The nanobody covered a helical surface of FliS, a flagellar secretion chaperone from Aquificota, where leucine, isoleucine, valine and phenylalanine side chains lay among polar and charged ones.

The target sequence was: MTNPYSAYENNYTQIESKEDLLIKTYEEILSLLNIAKFALQENDIKTKAESITKITDAILVLKASLDKESGREIAENLDKLYDFCIEELLKANTLNKEEHIQNVIEVLTPIYEGFKEARKNLNENR

The starting binder sequence was: QLQLVESGGGLVQAGGSMRLSCAASRNTLNYEMGWHRQAPGKQRELVAKIQPGGTDYADSVKGRFTISRDNTKNTVYLQMNSLKVEDTAVYYCAAYNLLTGESYWGQGTQVTVSS

The two are predicted to dock like this:
Amino acid sequence: MTNPYSAYENNYTQIESKEDLLIKTYEEILSLLNIAKFALQENDIKTKAESITKITDAILVLKASLDKESGREIAENLDKLYDFCIEELLKANTLNKEEHIQNVIEVLTPIYEGFKEARKNLNENR
Amino acid sequence: QLQLVESGGGLVQAGGSMRLSCAASRNTLNYEMGWHRQAPGKQRELVAKIQPGGTDYADSVKGRFTISRDNTKNTVYLQMNSLKVEDTAVYYCAAYNLLTGESYWGQGTQVTVSS
């Protein structure tokens, strides 16, 4: 991923960079995904549902924040991947099948690692 | 690096069926996966592709070929039915990383359809 941050609008505050905010958002989503997966394994329906709702809301914010005009192909691809994740979360919540949580983890983890690598490269290339 | 290994090719009679497999070295949910083929003396052509949100096929194989994936096995399949002599080719698995734009190819598997 060359510069995945071009997929997102530049409306973050001076206190927190777009890069830092996106990484924080991904870390929270991945943490909640693991909580949801564990909750499903333990038949803890309340925790599972609460976690999935929070994850879905966060992904919807990520989707709404995409700048498809400036981000071109990467923004379009992320949009499709986020839609896939939302559908999988719906299935996880309604069918109580852990595999759908795992699919979301598998999609989002490489995206998160790409953002981390891109931030590292930006900091090194001043 | 993503590694792709095709299998399932061989000799088959016209009208028959065959399933090709493409085993990936890791999960491919962030990839557009595809099958391409190259007949003797011809250019490599897209046969079928699959990505989150859908599949697409070359007109020459629509209704006869089906692409699918099994994410638990990191494997993409091409089910080929009603095979014709003109389907004879080397079939290549390809992956296009939706995040980076990088492409990866397998070594290919020979499919020979006899009359």
């Amino acid at each position: 991923m060359t510069n995945p941050y071009s997929a997102y609008e530049n409306n973050y505050t001076q206190i927190e960079s777009k890069e830092d905010l996106l990484i924080k958002t991904y870390e929270e989503i991945l943490s909640l995904l693991n909580i949801a997966k564990f909750a499903l394994q333990e038949n803890d329906i309340k925790t599972k549902a609460e976690s999935i709702t929070k994850i879905t809301d966060a992904i919807l914010v990520l989707k709404a924040s995409l700048d498809k005009e400036s981000g071109r192909e990467i923004a379009e691809n992320l949009d499709k991947l986020y839609d896939f994740c939302i559908e999988e979360l719906l299935k996880a919540n309604t069918l109580n099948k852990e595999e759908h949580i795992q699919n979301v983890i598998e999609v989002l983890t490489p995206i998160y690692e790409g953002f981390k690598e891109a931030r590292k490269n930006l900091n090194e290339n001043r | 690096q993503l590694q792709l290994v095709e299998s399932g090719g061989g000799l088959v009679q016209a009208g028959g069926s065959m399933r090709l497999s493409c085993a990936a070295s890791r999960n491919t949910l962030n990839y557009e996966m595809g099958w391409h083929r190259q007949a003797p003396g011809k250019q490599r052509e897209l046969v079928a592709k699959i990505q989150p949100g859908g599949t697409d096929y070359a007109d020459s194989v629509k209704g006869r070929f089906t692409i699918s994936r099994d994410n638990t096995k990191n494997t993409v399949y091409l089910q080929m039915n009603s095979l014709k002599v003109e389907d004879t080719a080397v079939y290549y698995c390809a992956a296009y990383n939706l995040l980076t734009g990088e492409s990866y190819w397998g070594q290919g598997t020979q499919v020979t359809v006899s009359s």

All structures and outcomes here were computed predictions, untested by experiment. Residues were numbered sequentially along each chain, without an antibody numbering scheme. Each candidate was made by editing the working design, meaning the best binder so far, in its binding loops: CDR1, CDR2 and CDR3.

The first candidate combined Tyr96Arg and Gly101Leu in CDR3. Tyr96 had hydrogen-bonded to target Glu73, while Gly101 had no steady partner. In the presence of these edits, predicted binding was enhanced, and both were carried forward. Arg96 formed a salt bridge with target Glu73, Leu101 lay against target Glu73 and Ile74, and binder Leu99 traded target Pro110 for Leu78. Charge pairing, added nonpolar burial or both could have helped.

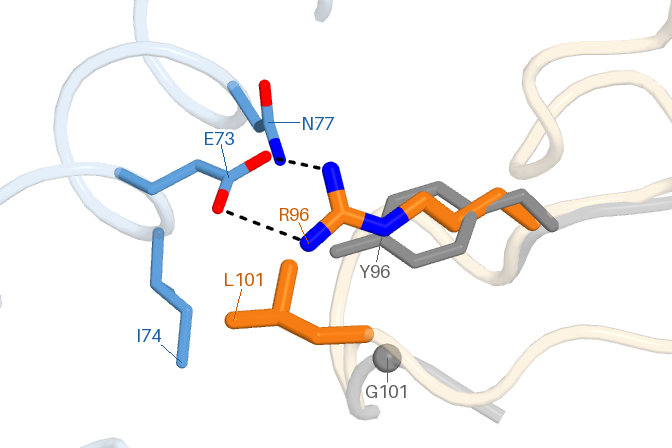
Tyr96Arg and Gly101Leu near target Glu73, Ile74 and Asn77, with old side chains gray, new ones orange and target residues blue. Here and below, any dashes link polar atoms that lie close in one sampled model; the text follows the consensus of the predictions, so the two can differ.

Next came Asn30Met in CDR1 and Pro52Gln in CDR2. Asn30 had touched target Val107 and hydrogen-bonded to its backbone, and Pro52 had rested on target Leu81 and Phe84. After these edits, computed affinity roughly held, and the working design stayed. Gln52 kept proline's partners, while Met30 reached target Pro110 and Ile111. Gains, including a salt bridge from binder Arg26 to target Glu113, may have offset losing the hydrogen bond and binder Leu29's contact with target Phe84.

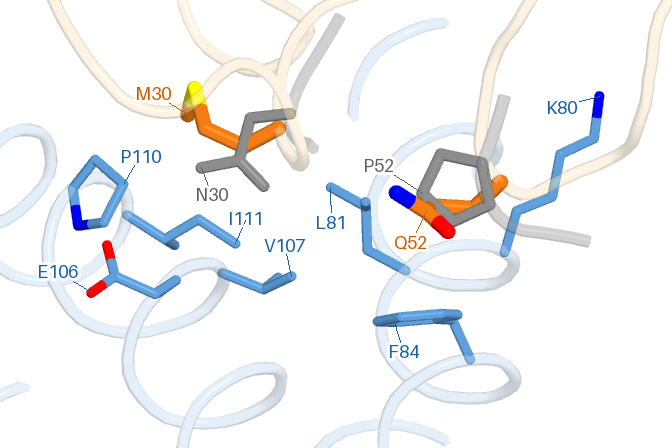
Asn30Met and Pro52Gln near target Leu81, Phe84, Val107, Pro110 and Ile111.

Leu99Phe and Leu101Tyr put aromatic rings in CDR3, where Leu99 had touched target Leu78 and Ile111, and Leu101 target Glu73 and Ile74. If tested, this candidate was expected to come out far behind the working design. It could not be placed reliably on FliS, so crowding by the rings remained a guess.

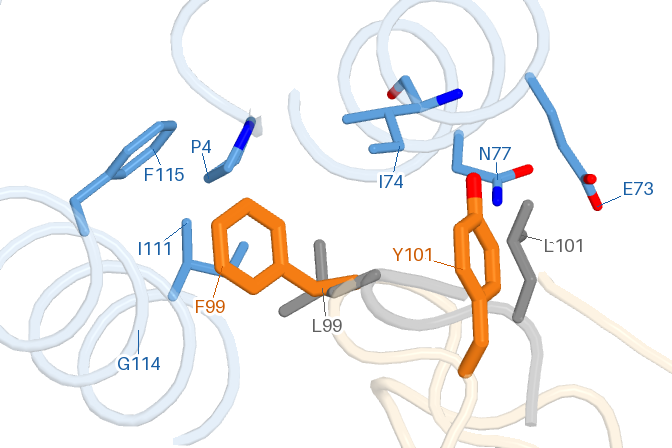
Leu99Phe and Leu101Tyr near target Glu73, Ile74 and Ile111.

Leu101Arg alone replaced the leucine lying against target Glu73 and Ile74. With arginine in place, the binder was predicted to underperform the working design by a wide margin. No trustworthy arrangement emerged. Although a nearby glutamate might seem to invite a positive charge, covering target Ile74 with a nonpolar group probably mattered more.

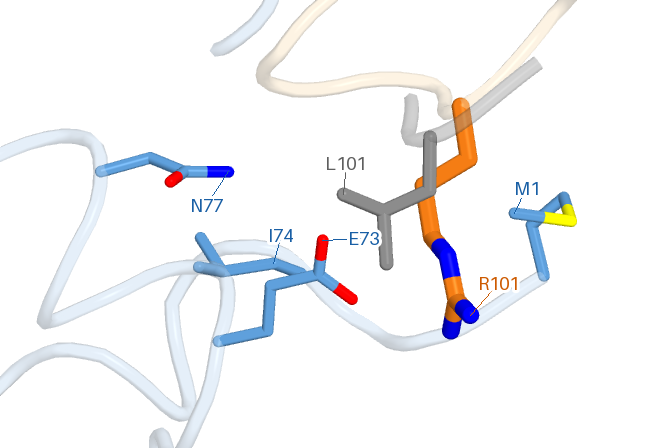
Leu101Arg near target Glu73, Ile74 and Asn77.

Another candidate paired Leu29Tyr in CDR1 with Leu98Thr in CDR3. Leu29 had nestled among target Phe84, Asn103 and Val107. Leu98 had touched target Asn77 and Leu81, its backbone hydrogen-bonding to the former. In the presence of this pair, modelled binding was greatly diminished. The binder's placement was uncertain, but either a bulky ring or a short polar side chain could have spoiled a leucine's fit.

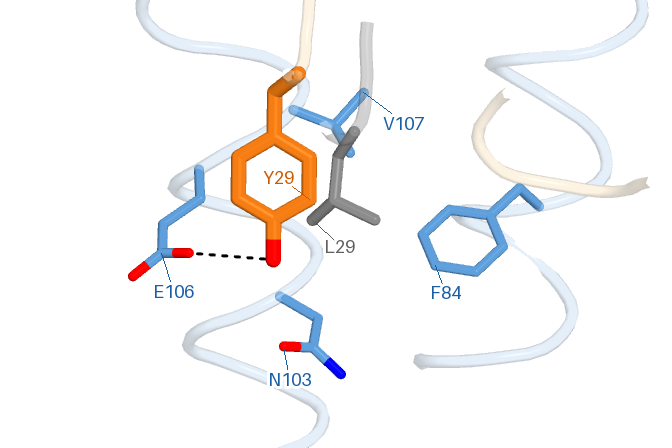
Leu29Tyr near target Phe84, Asn103 and Val107.

Leu29Ile and Leu99Ile altered the leucine beside target Phe84, Asn103 and Val107 and the one beside target Leu78 and Ile111. As a result, predicted affinity fell steeply. No dependable contacts could be read. Isoleucine matches leucine in size but branches closer to the backbone, which suggested that shape mattered at one or both positions.

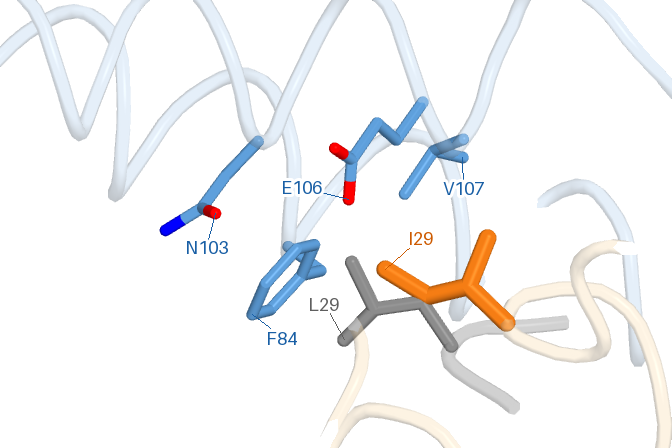
Leu29Ile near target Phe84, Asn103 and Val107.

Leu29Tyr returned alongside Asn27Ser in CDR1. Asn27 had leaned on target Glu106, and Leu29 on target Phe84, Asn103 and Val107. In a test, this candidate was expected to trail the working design. Ser27 only grazed target Glu106, Tyr29 met target Phe84, Glu106 and Val107, and binder Asn30 lost its packing against that valine. The ring may have displaced the loop, though serine could also have contributed.

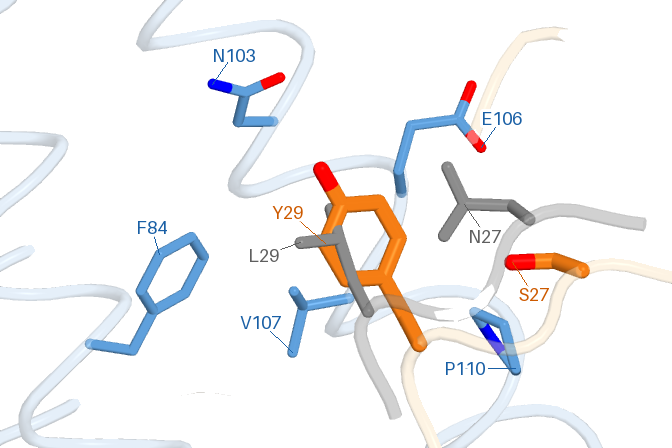
Asn27Ser and Leu29Tyr near target Phe84, Glu106 and Val107.

Asn30Asp and Leu99Arg introduced charges where Asn30 had bonded to the backbone of target Val107 and Leu99 had touched target Leu78 and Ile111. With both in place, the binder was predicted to fall far short of the working design. Its position was unresolved. Burying a charge against nonpolar residues is costly, and either edit might have paid that price.

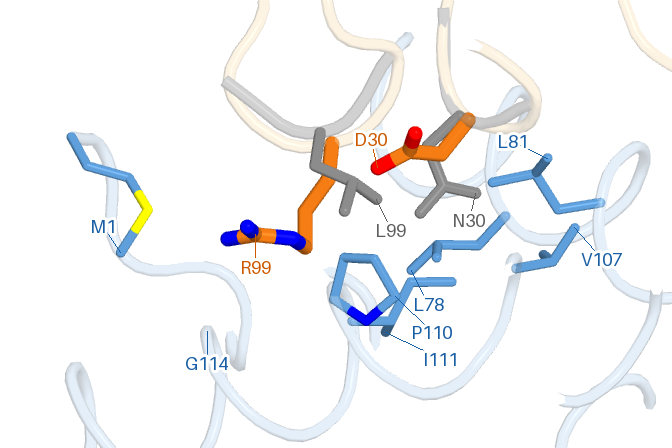
Asn30Asp and Leu99Arg near target Leu78, Val107 and Ile111.

Pro52Ile changed only the CDR2 residue resting on target Leu81 and Phe84. In its presence, computed binding was enhanced, and the edit joined the working design. Ile52 touched the same two residues, so the contacts alone did not explain the gain. It may have covered them more fully, or freed the loop from proline's backbone constraint.

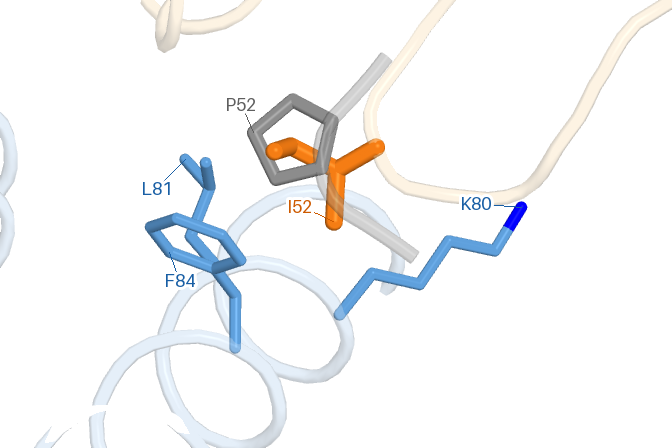
Pro52Ile near target Lys80, Leu81 and Phe84.

Asn30Gly and Leu101Phe removed the side chain lying on target Val107 and enlarged the one against target Glu73 and Ile74. As a result, modelled affinity decreased sharply. Without a credible bound structure, a looser CDR1 and an ill-fitting ring were both possible causes.

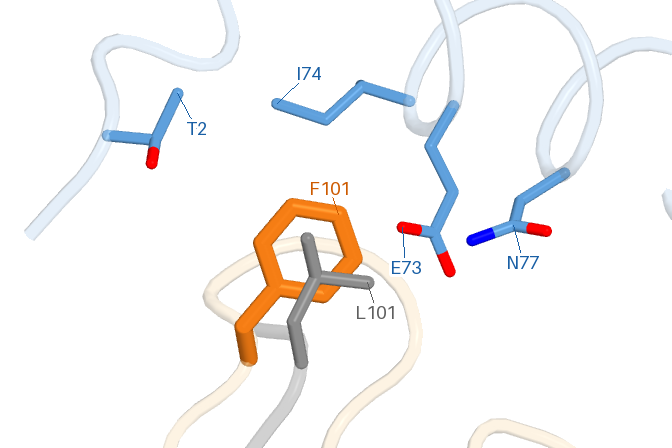
Leu101Phe near target Glu73, Ile74 and Asn77.

Asn30Ser and Leu99Tyr replaced the asparagine bonded to target Val107 and the leucine touching target Leu78 and Ile111. If tested, the pair was expected to finish behind the working design. Ser30 merely brushed the target, while Tyr99 met target Pro110 and Ile111 and hydrogen-bonded to the proline's backbone. Binder Arg26 also paired with target Glu113. These additions apparently did not repay the weakened hold on target Val107 and Leu78.

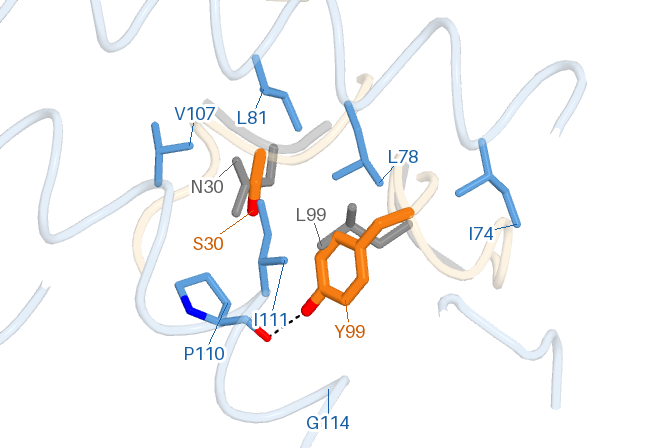
Asn30Ser and Leu99Tyr near target Leu78, Val107, Pro110 and Ile111.

Ile52Tyr came with Leu99Val. Ile52 had covered target Leu81 and Phe84, and Leu99 target Leu78 and Ile111. With these edits in place, the binder was predicted to underperform the working design. Tyr52 lay on target Asp83 and Phe84 and hydrogen-bonded to target Glu87, while the shorter Val99 reached only target Ile111. Poorer nonpolar fit at either position may have outweighed the new bond.

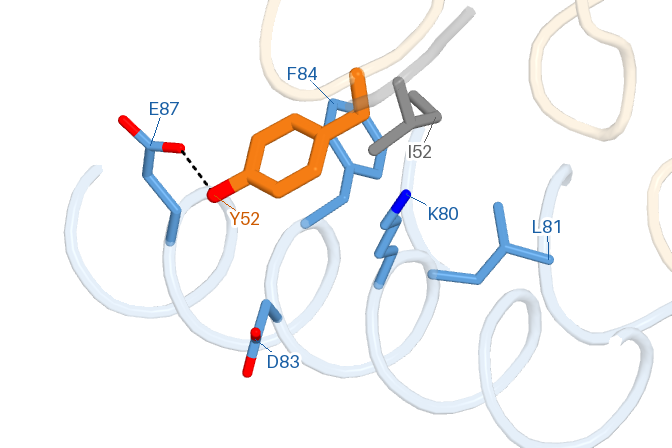
Ile52Tyr near target Leu81, Asp83, Phe84 and Glu87.

Asn30Ile by itself replaced the residue hydrogen-bonded to the backbone of target Val107. In its presence, predicted binding appeared essentially unaffected, and the working design kept asparagine. Ile30 settled against target Val107 and Pro110, so nonpolar contact plausibly made up for the missing bond.

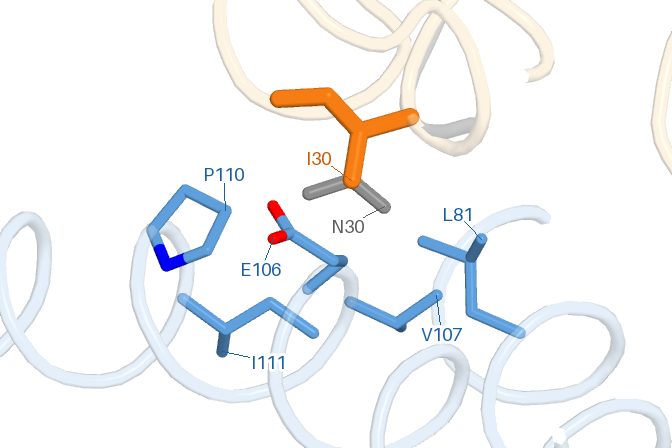
Asn30Ile near target Val107 and Pro110.

Leu29Gln and Leu98Phe followed. Leu29 had been touching target Phe84 and Val107, and Leu98 had lain against target Asn77, bonding to it through the binder's backbone. As a result of the pair, computed affinity dropped heavily. No convincing placement remained, leaving a polar amide on a greasy patch and an oversized ring as possible explanations.

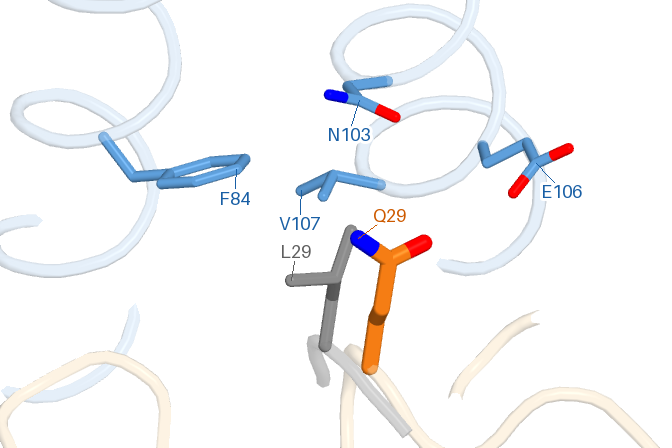
Leu29Gln near target Phe84 and Val107.

Arg96Ser and Leu99Ile changed the arginine paired with target Glu73 and the leucine spanning target Leu78 and Ile111. In a test, this candidate was expected to land far behind the working design. Ser96 had no lasting contact, and Ile99 retained only target Leu78. Either loss could have mattered, and Leu99Ile had already featured in another steep decline.

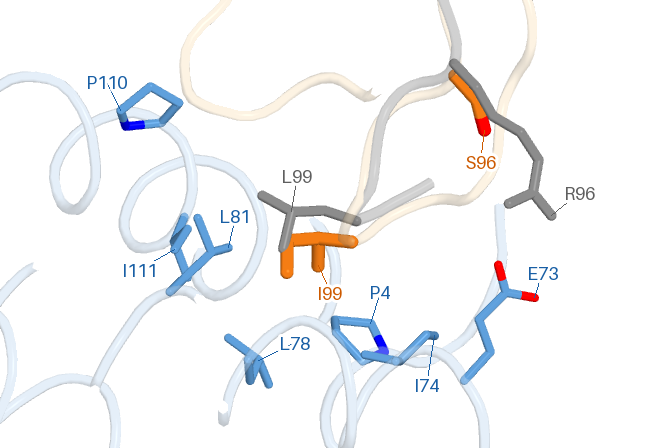
Arg96Ser and Leu99Ile near target Glu73, Leu78 and Ile111.

Ile52Val and Arg96His shortened the side chain on target Leu81 and Phe84 and replaced the arginine bridging to target Glu73. With both in place, the binder was predicted to outbind the working design, and both were kept. Val52 touched target Lys80 as well as Leu81 and Phe84, His96 scarcely reached target Glu73, and binder Leu99 left target Leu78. A better-seated CDR2 may have helped, but neither edit was isolated. The salt bridge appeared dispensable here.

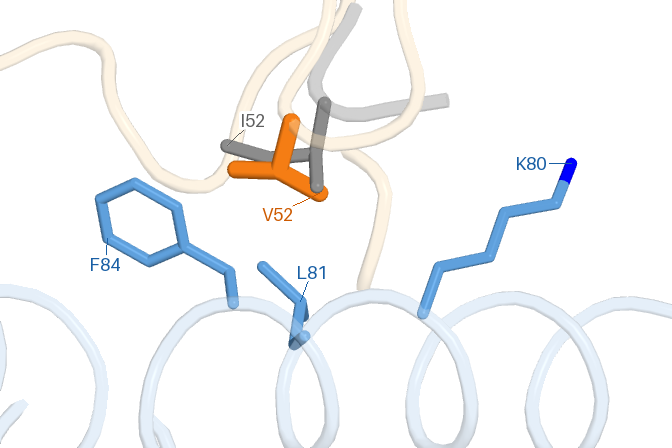
Ile52Val near target Lys80, Leu81 and Phe84.

That candidate was the best overall, carrying Pro52Val, Tyr96His and Gly101Leu relative to the start. It was predicted to bind far better than the starting design, with moderate confidence in its interface.

Its sequence was: QLQLVESGGGLVQAGGSMRLSCAASRNTLNYEMGWHRQAPGKQRELVAKIQVGGTDYADSVKGRFTISRDNTKNTVYLQMNSLKVEDTAVYYCAAHNLLTLESYWGQGTQVTVSS

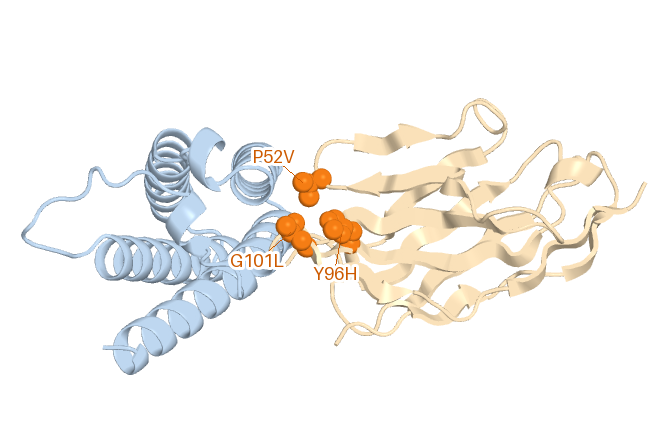
The final complex, with the target pale blue, the binder pale orange and side chains differing from the start as orange spheres.

Taken together, the predictions favored aliphatic side chains of the right shape in all three loops. Binder Leu29 covered target Phe84, Asn103 and Val107, while valine or isoleucine at binder position 52 covered target Leu81 and Phe84. In CDR3, Leu98 met target Asn77, Leu99 met target Pro110 and Ile111, and Leu101 met target Glu73 and Ile74. Polar contacts seemed more negotiable. Binder position 30 accepted either asparagine bonded to target Val107 or a nonpolar replacement, and both arginine and histidine at binder position 96 appeared in improved candidates.

The predictions argued against disturbing the four leucines. Every candidate that replaced one with an aromatic, polar, charged or differently branched residue lost ground, although only Leu101Arg was examined alone. They also gave no support to trading those leucines for extra hydrogen bonds or salt bridges, favoring instead a close nonpolar fit against the FliS helices.